Designing a minibinder for a twin-arginine translocation signal domain-containing protein from Zoogloeaceae

Target sequence: MNRRRFLHHCAALGALLAGGLPLAARAAGLAARPPFEAKTLAAALQALGASETRSSADLLLEAPDVAENGASVPLDITSKLPDTRRISVLVDDNPQPLAMQLEFSPGVQARFHGRVKLNRSSTVRVLAEAGDAKYLVSRPVQVTIGGCGV

Starting binder sequence: MKKILEKVRKKAKKEIEKGKKIAKELGLKFIPIPFKFKDEETGFTIDAAIYINKAYYNEDMDEEIIEVYPEEAQ

Every structure here, and every gain or loss reported, is a computational estimate rather than a measurement.

Q: What does I52V, in the binder's second strand, do?

A: Predicted affinity falls sharply. Binder Ile52 only grazes target Phe36, Ala99 and Met100, yet with valine the complex cannot be placed reliably. Such light contacts do not explain the loss.

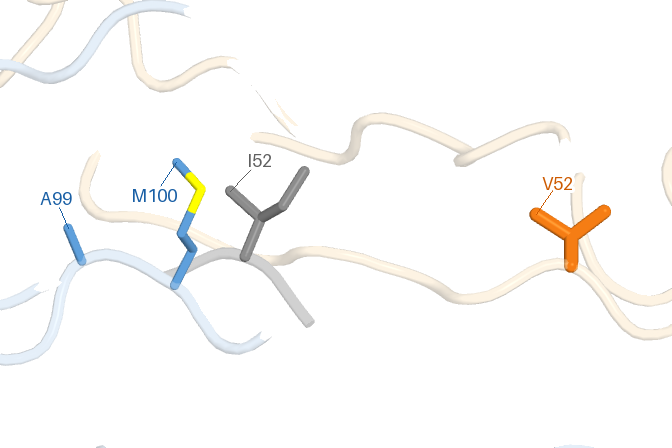
I52V (old side chain gray, new orange) is overlaid on the parent pose beside target Ala99 and Met100 (blue). Here and below, any dashes link polar atoms that lie close in one sampled model; a bond that most other predictions lack is treated as absent in the text.

Q: How does the neighboring replacement N53H fare?

A: It ranks much worse, with no dependable pose. Binder Asn53 rests against target Phe36 and Ala99, pairs backbones with Ala99 and hydrogen-bonds to the Leu98 backbone. A bulkier ring probably cannot fit where the compact amide does.

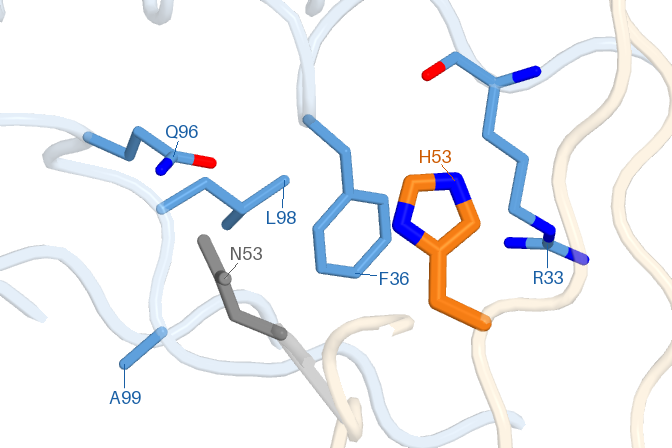
N53H is overlaid on the parent pose near target Phe36, Leu98 and Ala99.

Q: What follows from D47N, A48S and A49V together?

A: The variant is predicted to bind far more weakly. Binder Asp47 and Ala49 pair backbones with target Ser105 and Glu103, respectively, while Ala48 brushes Glu103. The new pose is uncertain, and no single replacement can be blamed.

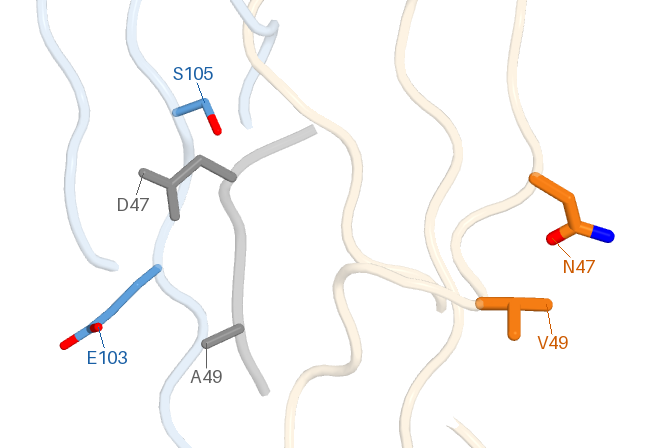
D47N and A49V are overlaid on the parent pose by target Glu103 and Ser105.

Q: What about Y56R, in a binder loop?

A: It is expected to hurt badly. Binder Tyr56 lies against target Asn94, Gln96 and Lys117 and hydrogen-bonds to the Gln96 backbone. Arginine, which yields no reliable pose, may suffer from lacking the ring and bringing positive charge toward Lys117.

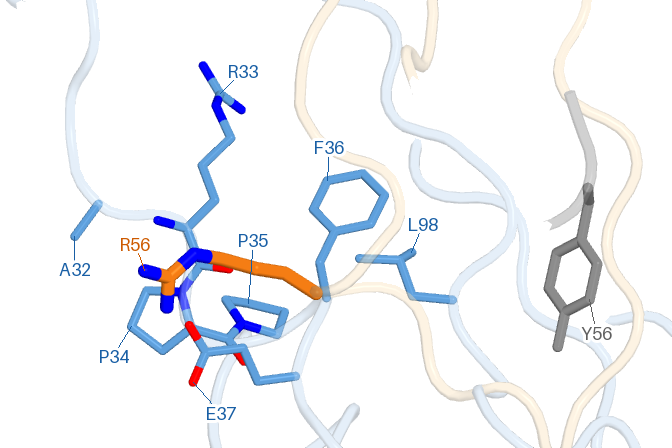
Y56R is overlaid on the parent pose with target Ala32 through Glu37 and Leu98.

Q: How does D47S fare with E72Q, in the binder's second helix?

A: The pair ranks far worse, and its placement is unclear. Binder Asp47 holds target Ser105, whereas Glu72 has no lasting contact. That casts suspicion on D47S without proving it responsible.

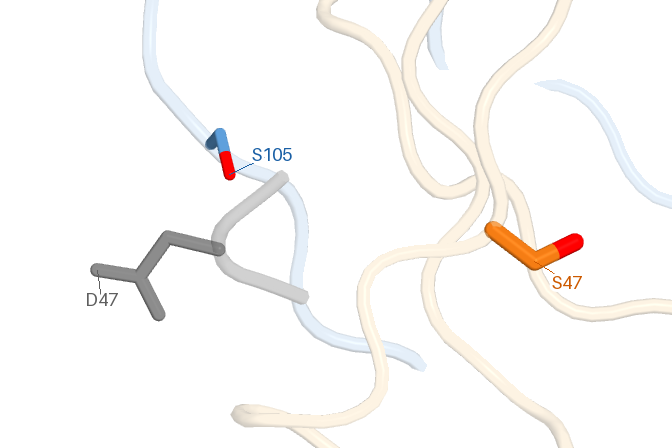
D47S is overlaid on the parent pose beside target Ser105.

Q: What happens with K18Q, A48R and I50G?

A: Predicted affinity drops steeply, and no trustworthy pose emerges. Binder Lys18, in the first helix, makes no steady contact and Ala48 hardly any, but Ile50 sits against target Leu102. Glycine removes that hydrophobic side chain and may loosen the strand, though its effect is not isolated.

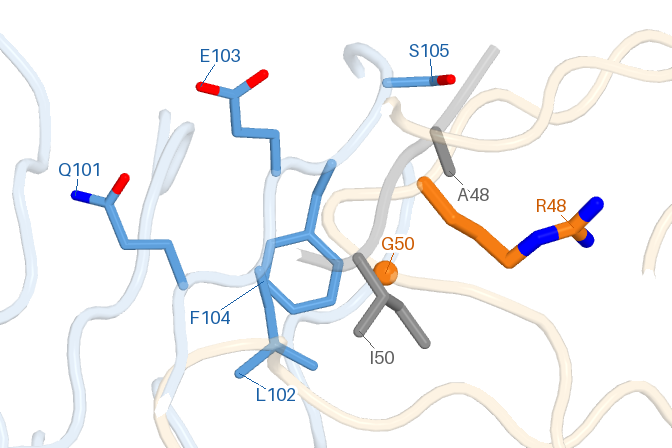
A48R and I50G are overlaid on the parent pose along target Gln101 through Ser105.

Q: What if D47S accompanies Y51I?

A: The variant is far inferior by the score and has no convincing pose. Binder Tyr51 contacts target Arg33, Phe36, Gln101 and Glu103, hydrogen-bonding to Arg33 and pairing backbones with Gln101. Isoleucine lacks its ring and hydroxyl, although D47S may contribute.

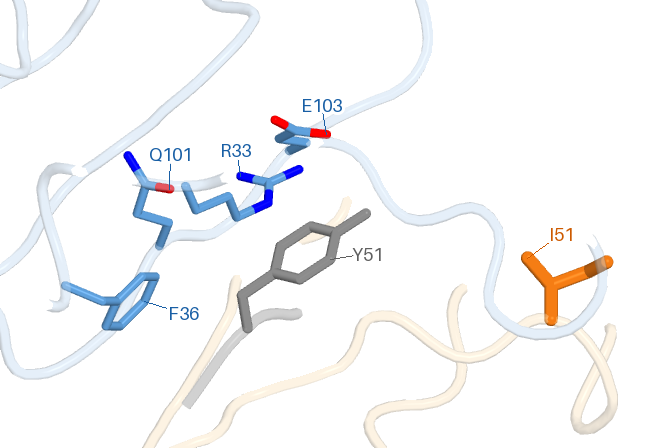
Y51I is overlaid on the parent pose among target Arg33, Phe36, Gln101 and Glu103.

Q: And if D47S accompanies V68N, in the second helix?

A: This ranks worse. Binder Ser47 keeps the backbone pairing with target Ser105 and touches Val108. Binder Asn68 hydrogen-bonds to the target His113 backbone, where valine had no steady contact. However, the pose shifts, and binder Asn53 loses its bond to target Leu98.

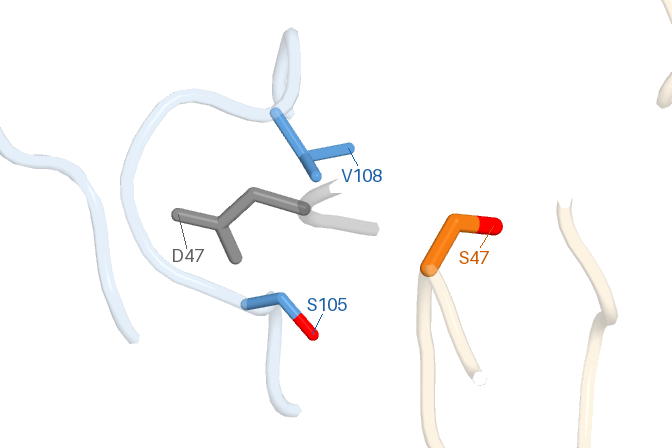
D47S is shown by target Ser105 and Val108, with the parent laid onto the new pose.

Q: What does E72Q do alone?

A: Predicted affinity rises greatly, and this variant becomes the parent sequence. Unlike the glutamate, binder Gln72 settles against target Phe104 and Val108. A neutral amide is plausibly easier to place beside these hydrophobic residues. The result also implicates D47S in their earlier joint loss.

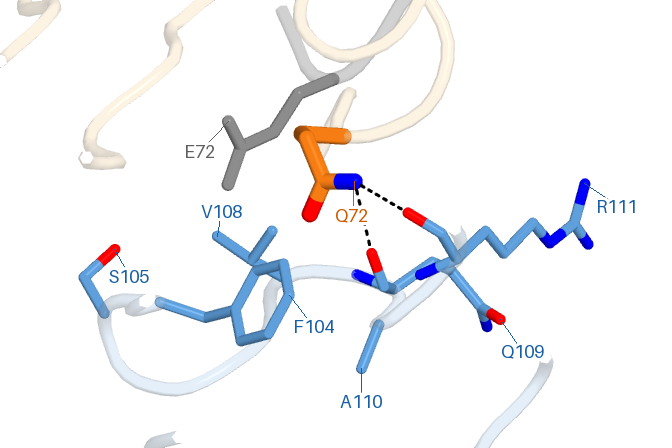
E72Q is shown near target Phe104, Val108 and Gln109.

Q: How do D47S, A49K and Y51I fare on this parent?

A: They are expected to hurt greatly. Backbone pairing survives, but in a different pose. Binder Ile51 retains target Phe36 while losing tyrosine's packing against Gln101 and Glu103. Binder Lys49 approaches target Arg33, suggesting charge repulsion.

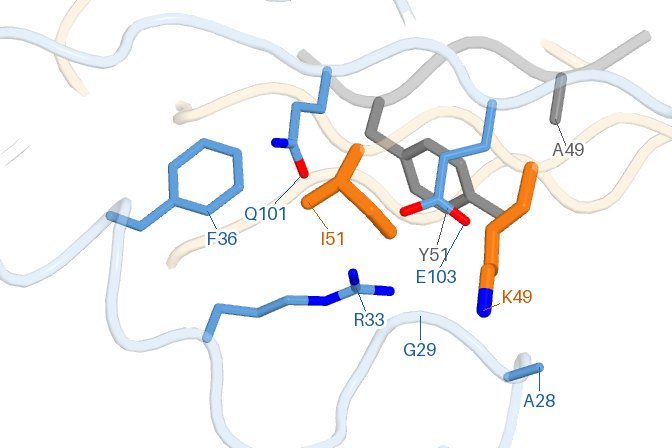
Y51I and A49K are shown with target Arg33, Phe36, Gln101 and Glu103.

Q: What does A49K do by itself?

A: It ranks far worse. Like alanine, binder Lys49 pairs backbones with target Glu103, and it forms no salt bridge. The pose shifts and binder Gln72 leaves target Phe104, which may account for some of the loss.

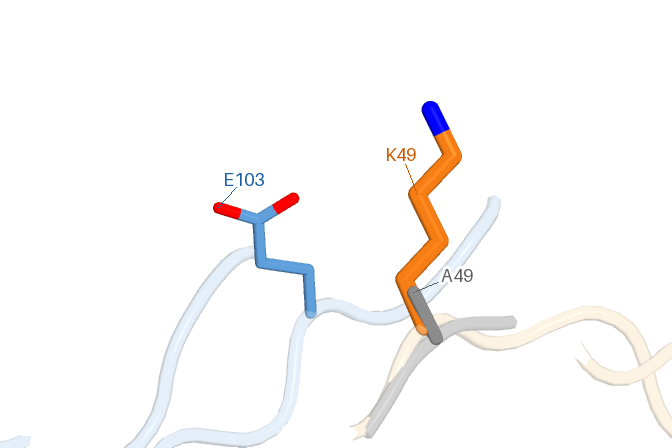
A49K is shown beside target Glu103.

Q: What about A49I with the loop replacement L28F?

A: The variant is predicted to bind much more weakly. Binder Phe28 meets target Leu30, Ala31 and Ala32, where leucine only skimmed Ala27, and binder Ile49 keeps the pairing with target Glu103. But the pose moves: binder Glu64 loses contacts with target Gly114 and Arg115, and binder Gln72 with target Phe104. Those losses apparently outweigh the added packing.

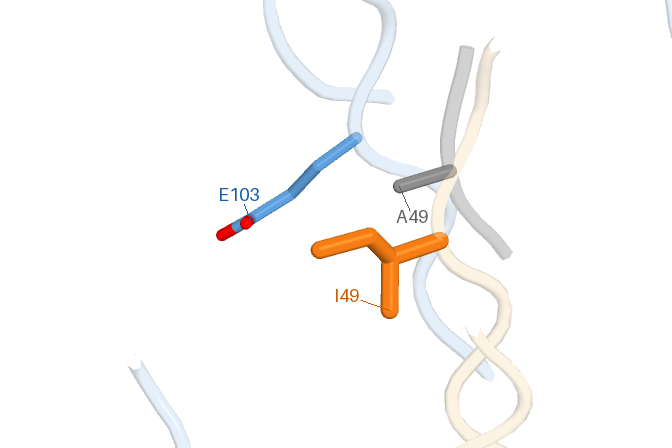
A49I is shown beside target Glu103.

Q: What comes of combining A48M, A49K and V68N?

A: The variant ranks better, and all three carry into the parent sequence. Binder Met48 reaches target Phe104, which alanine did not and Gln72 now releases. Binder Asn68 keeps valine's contact with target Phe112 and adds a hydrogen bond to the His113 backbone. Binder Ile50 also gains target Phe112, while Lys49 still pairs with target Glu103. Since A49K alone hurt, its companions probably compensate, but neither is isolated.

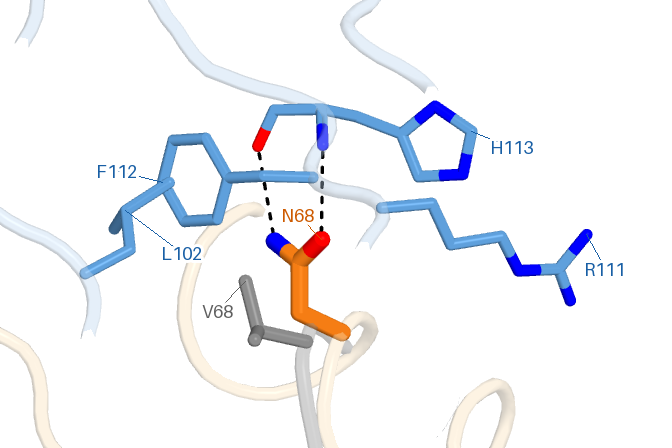
V68N is shown with target Leu102, Arg111, Phe112 and His113.

Q: How do M48Q, the loop replacement N58L and E64P fare?

A: Predicted affinity falls heavily, leaving no reliable pose. Binder Met48 had covered target Phe104, binder Asn58 scarcely met target Ala71, and binder Glu64 formed a salt bridge with target Arg115. Glutamine is more polar than methionine, and proline removes the charge and may distort the second helix. Either could matter.

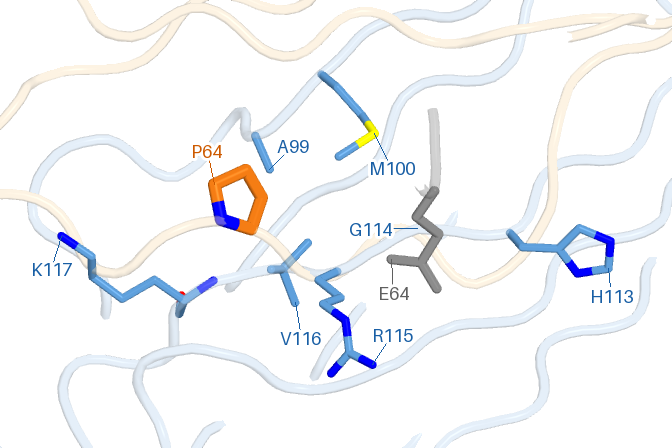
E64P is overlaid on the parent pose near target His113, Gly114 and Arg115.

Q: What do A23S and L26N, in the first helix, do?

A: The variant is predicted to bind more tightly and becomes the parent sequence. Before and after, binder position 23 has no steady contact and position 26 only grazes target Leu30. Elsewhere, binder Gln72 trades target Val108 for a backbone hydrogen bond with Gln109. Any benefit seems indirect, as the replaced residues' contacts do not explain it.

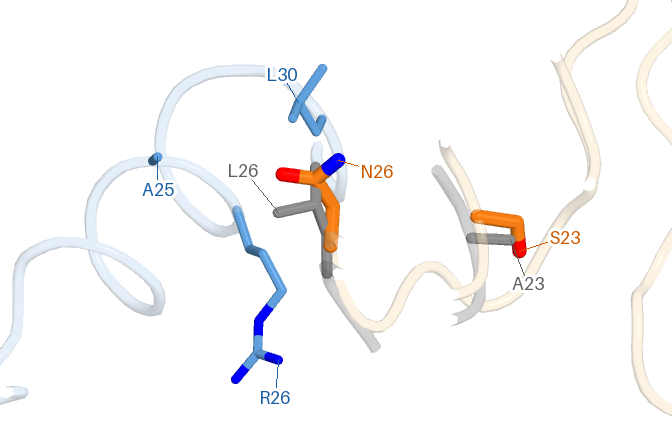
L26N and A23S are shown with target Ala25, Arg26 and Leu30.

Q: What is the effect of N68F?

A: It is far inferior by the score. Binder Phe68 still touches target Phe112 but cannot make asparagine's hydrogen bond to the His113 backbone. Binder Ile50 also loses target Phe112, and binder Gln72 loses target Gln109. Hydrophobic bulk seems a poor substitute for the amide.

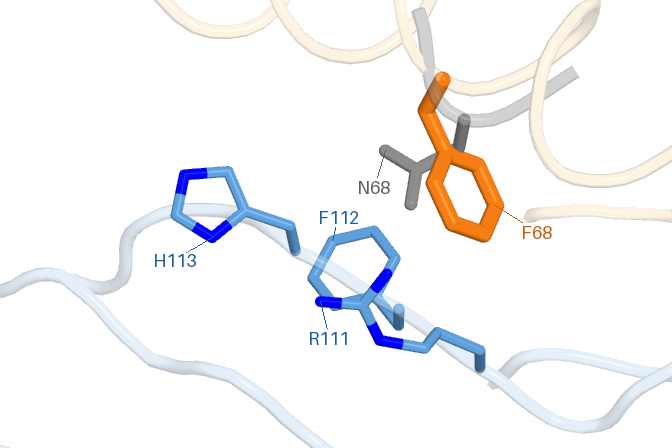
N68F is shown with target Arg111, Phe112 and His113.

Q: What is the effect of N68S?

A: Predicted affinity falls sharply. Binder Ser68 hardly reaches target Phe112 or His113, and binder Ile50 and Gln72 again lose their links to target Phe112 and Gln109. Small gains elsewhere do not compensate. Together with N68F, this suggests the site needs both asparagine's reach and its polarity.

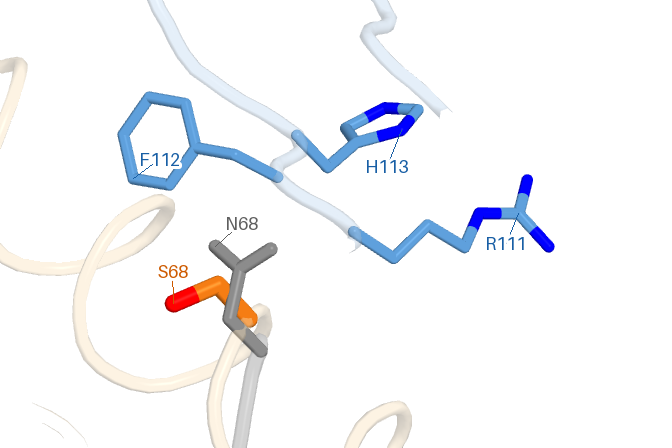
N68S is shown with target Arg111, Phe112 and His113.

The best design carries A23S, L26N, A48M, A49K, V68N and E72Q. It ranks far better than the start, and its interface is predicted with confidence.

Final binder sequence: MKKILEKVRKKAKKEIEKGKKISKENGLKFIPIPFKFKDEETGFTIDMKIYINKAYYNEDMDEEIIENYPEQAQ

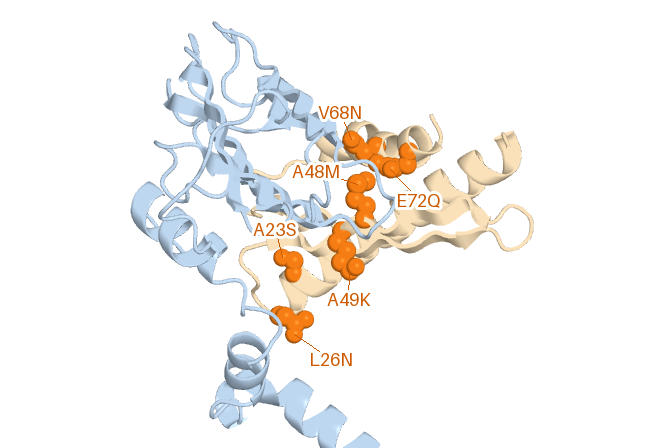
The final complex shows the target in pale blue, the binder in pale orange and the changed side chains as orange spheres.

The predictions favor a binder strand whose positions 47, 49, 51 and 53 pair backbones with target Ser105, Glu103, Gln101 and Ala99. Along it, they favor aspartate at 47, an aromatic Tyr51 against target Arg33 and Phe36, and a compact amide at 53. Hydrophobic Met48 and Ile50 cover target Phe104, Val108, Leu102 and Phe112, although the evidence for positions 48, 50 and 51 comes from combined replacements. Binder Ile52 and Tyr56 are best kept.

From the binder's second helix, the predictions favor acidic Glu64 facing target Arg115, asparagine at 68 for the target His113 backbone, and neutral glutamine at 72 near target Gln109. They disfavor serine at 47, phenylalanine or serine at 68, and lysine at 49 on its own. Variants that put glycine in the strand or proline in the helix also rank poorly.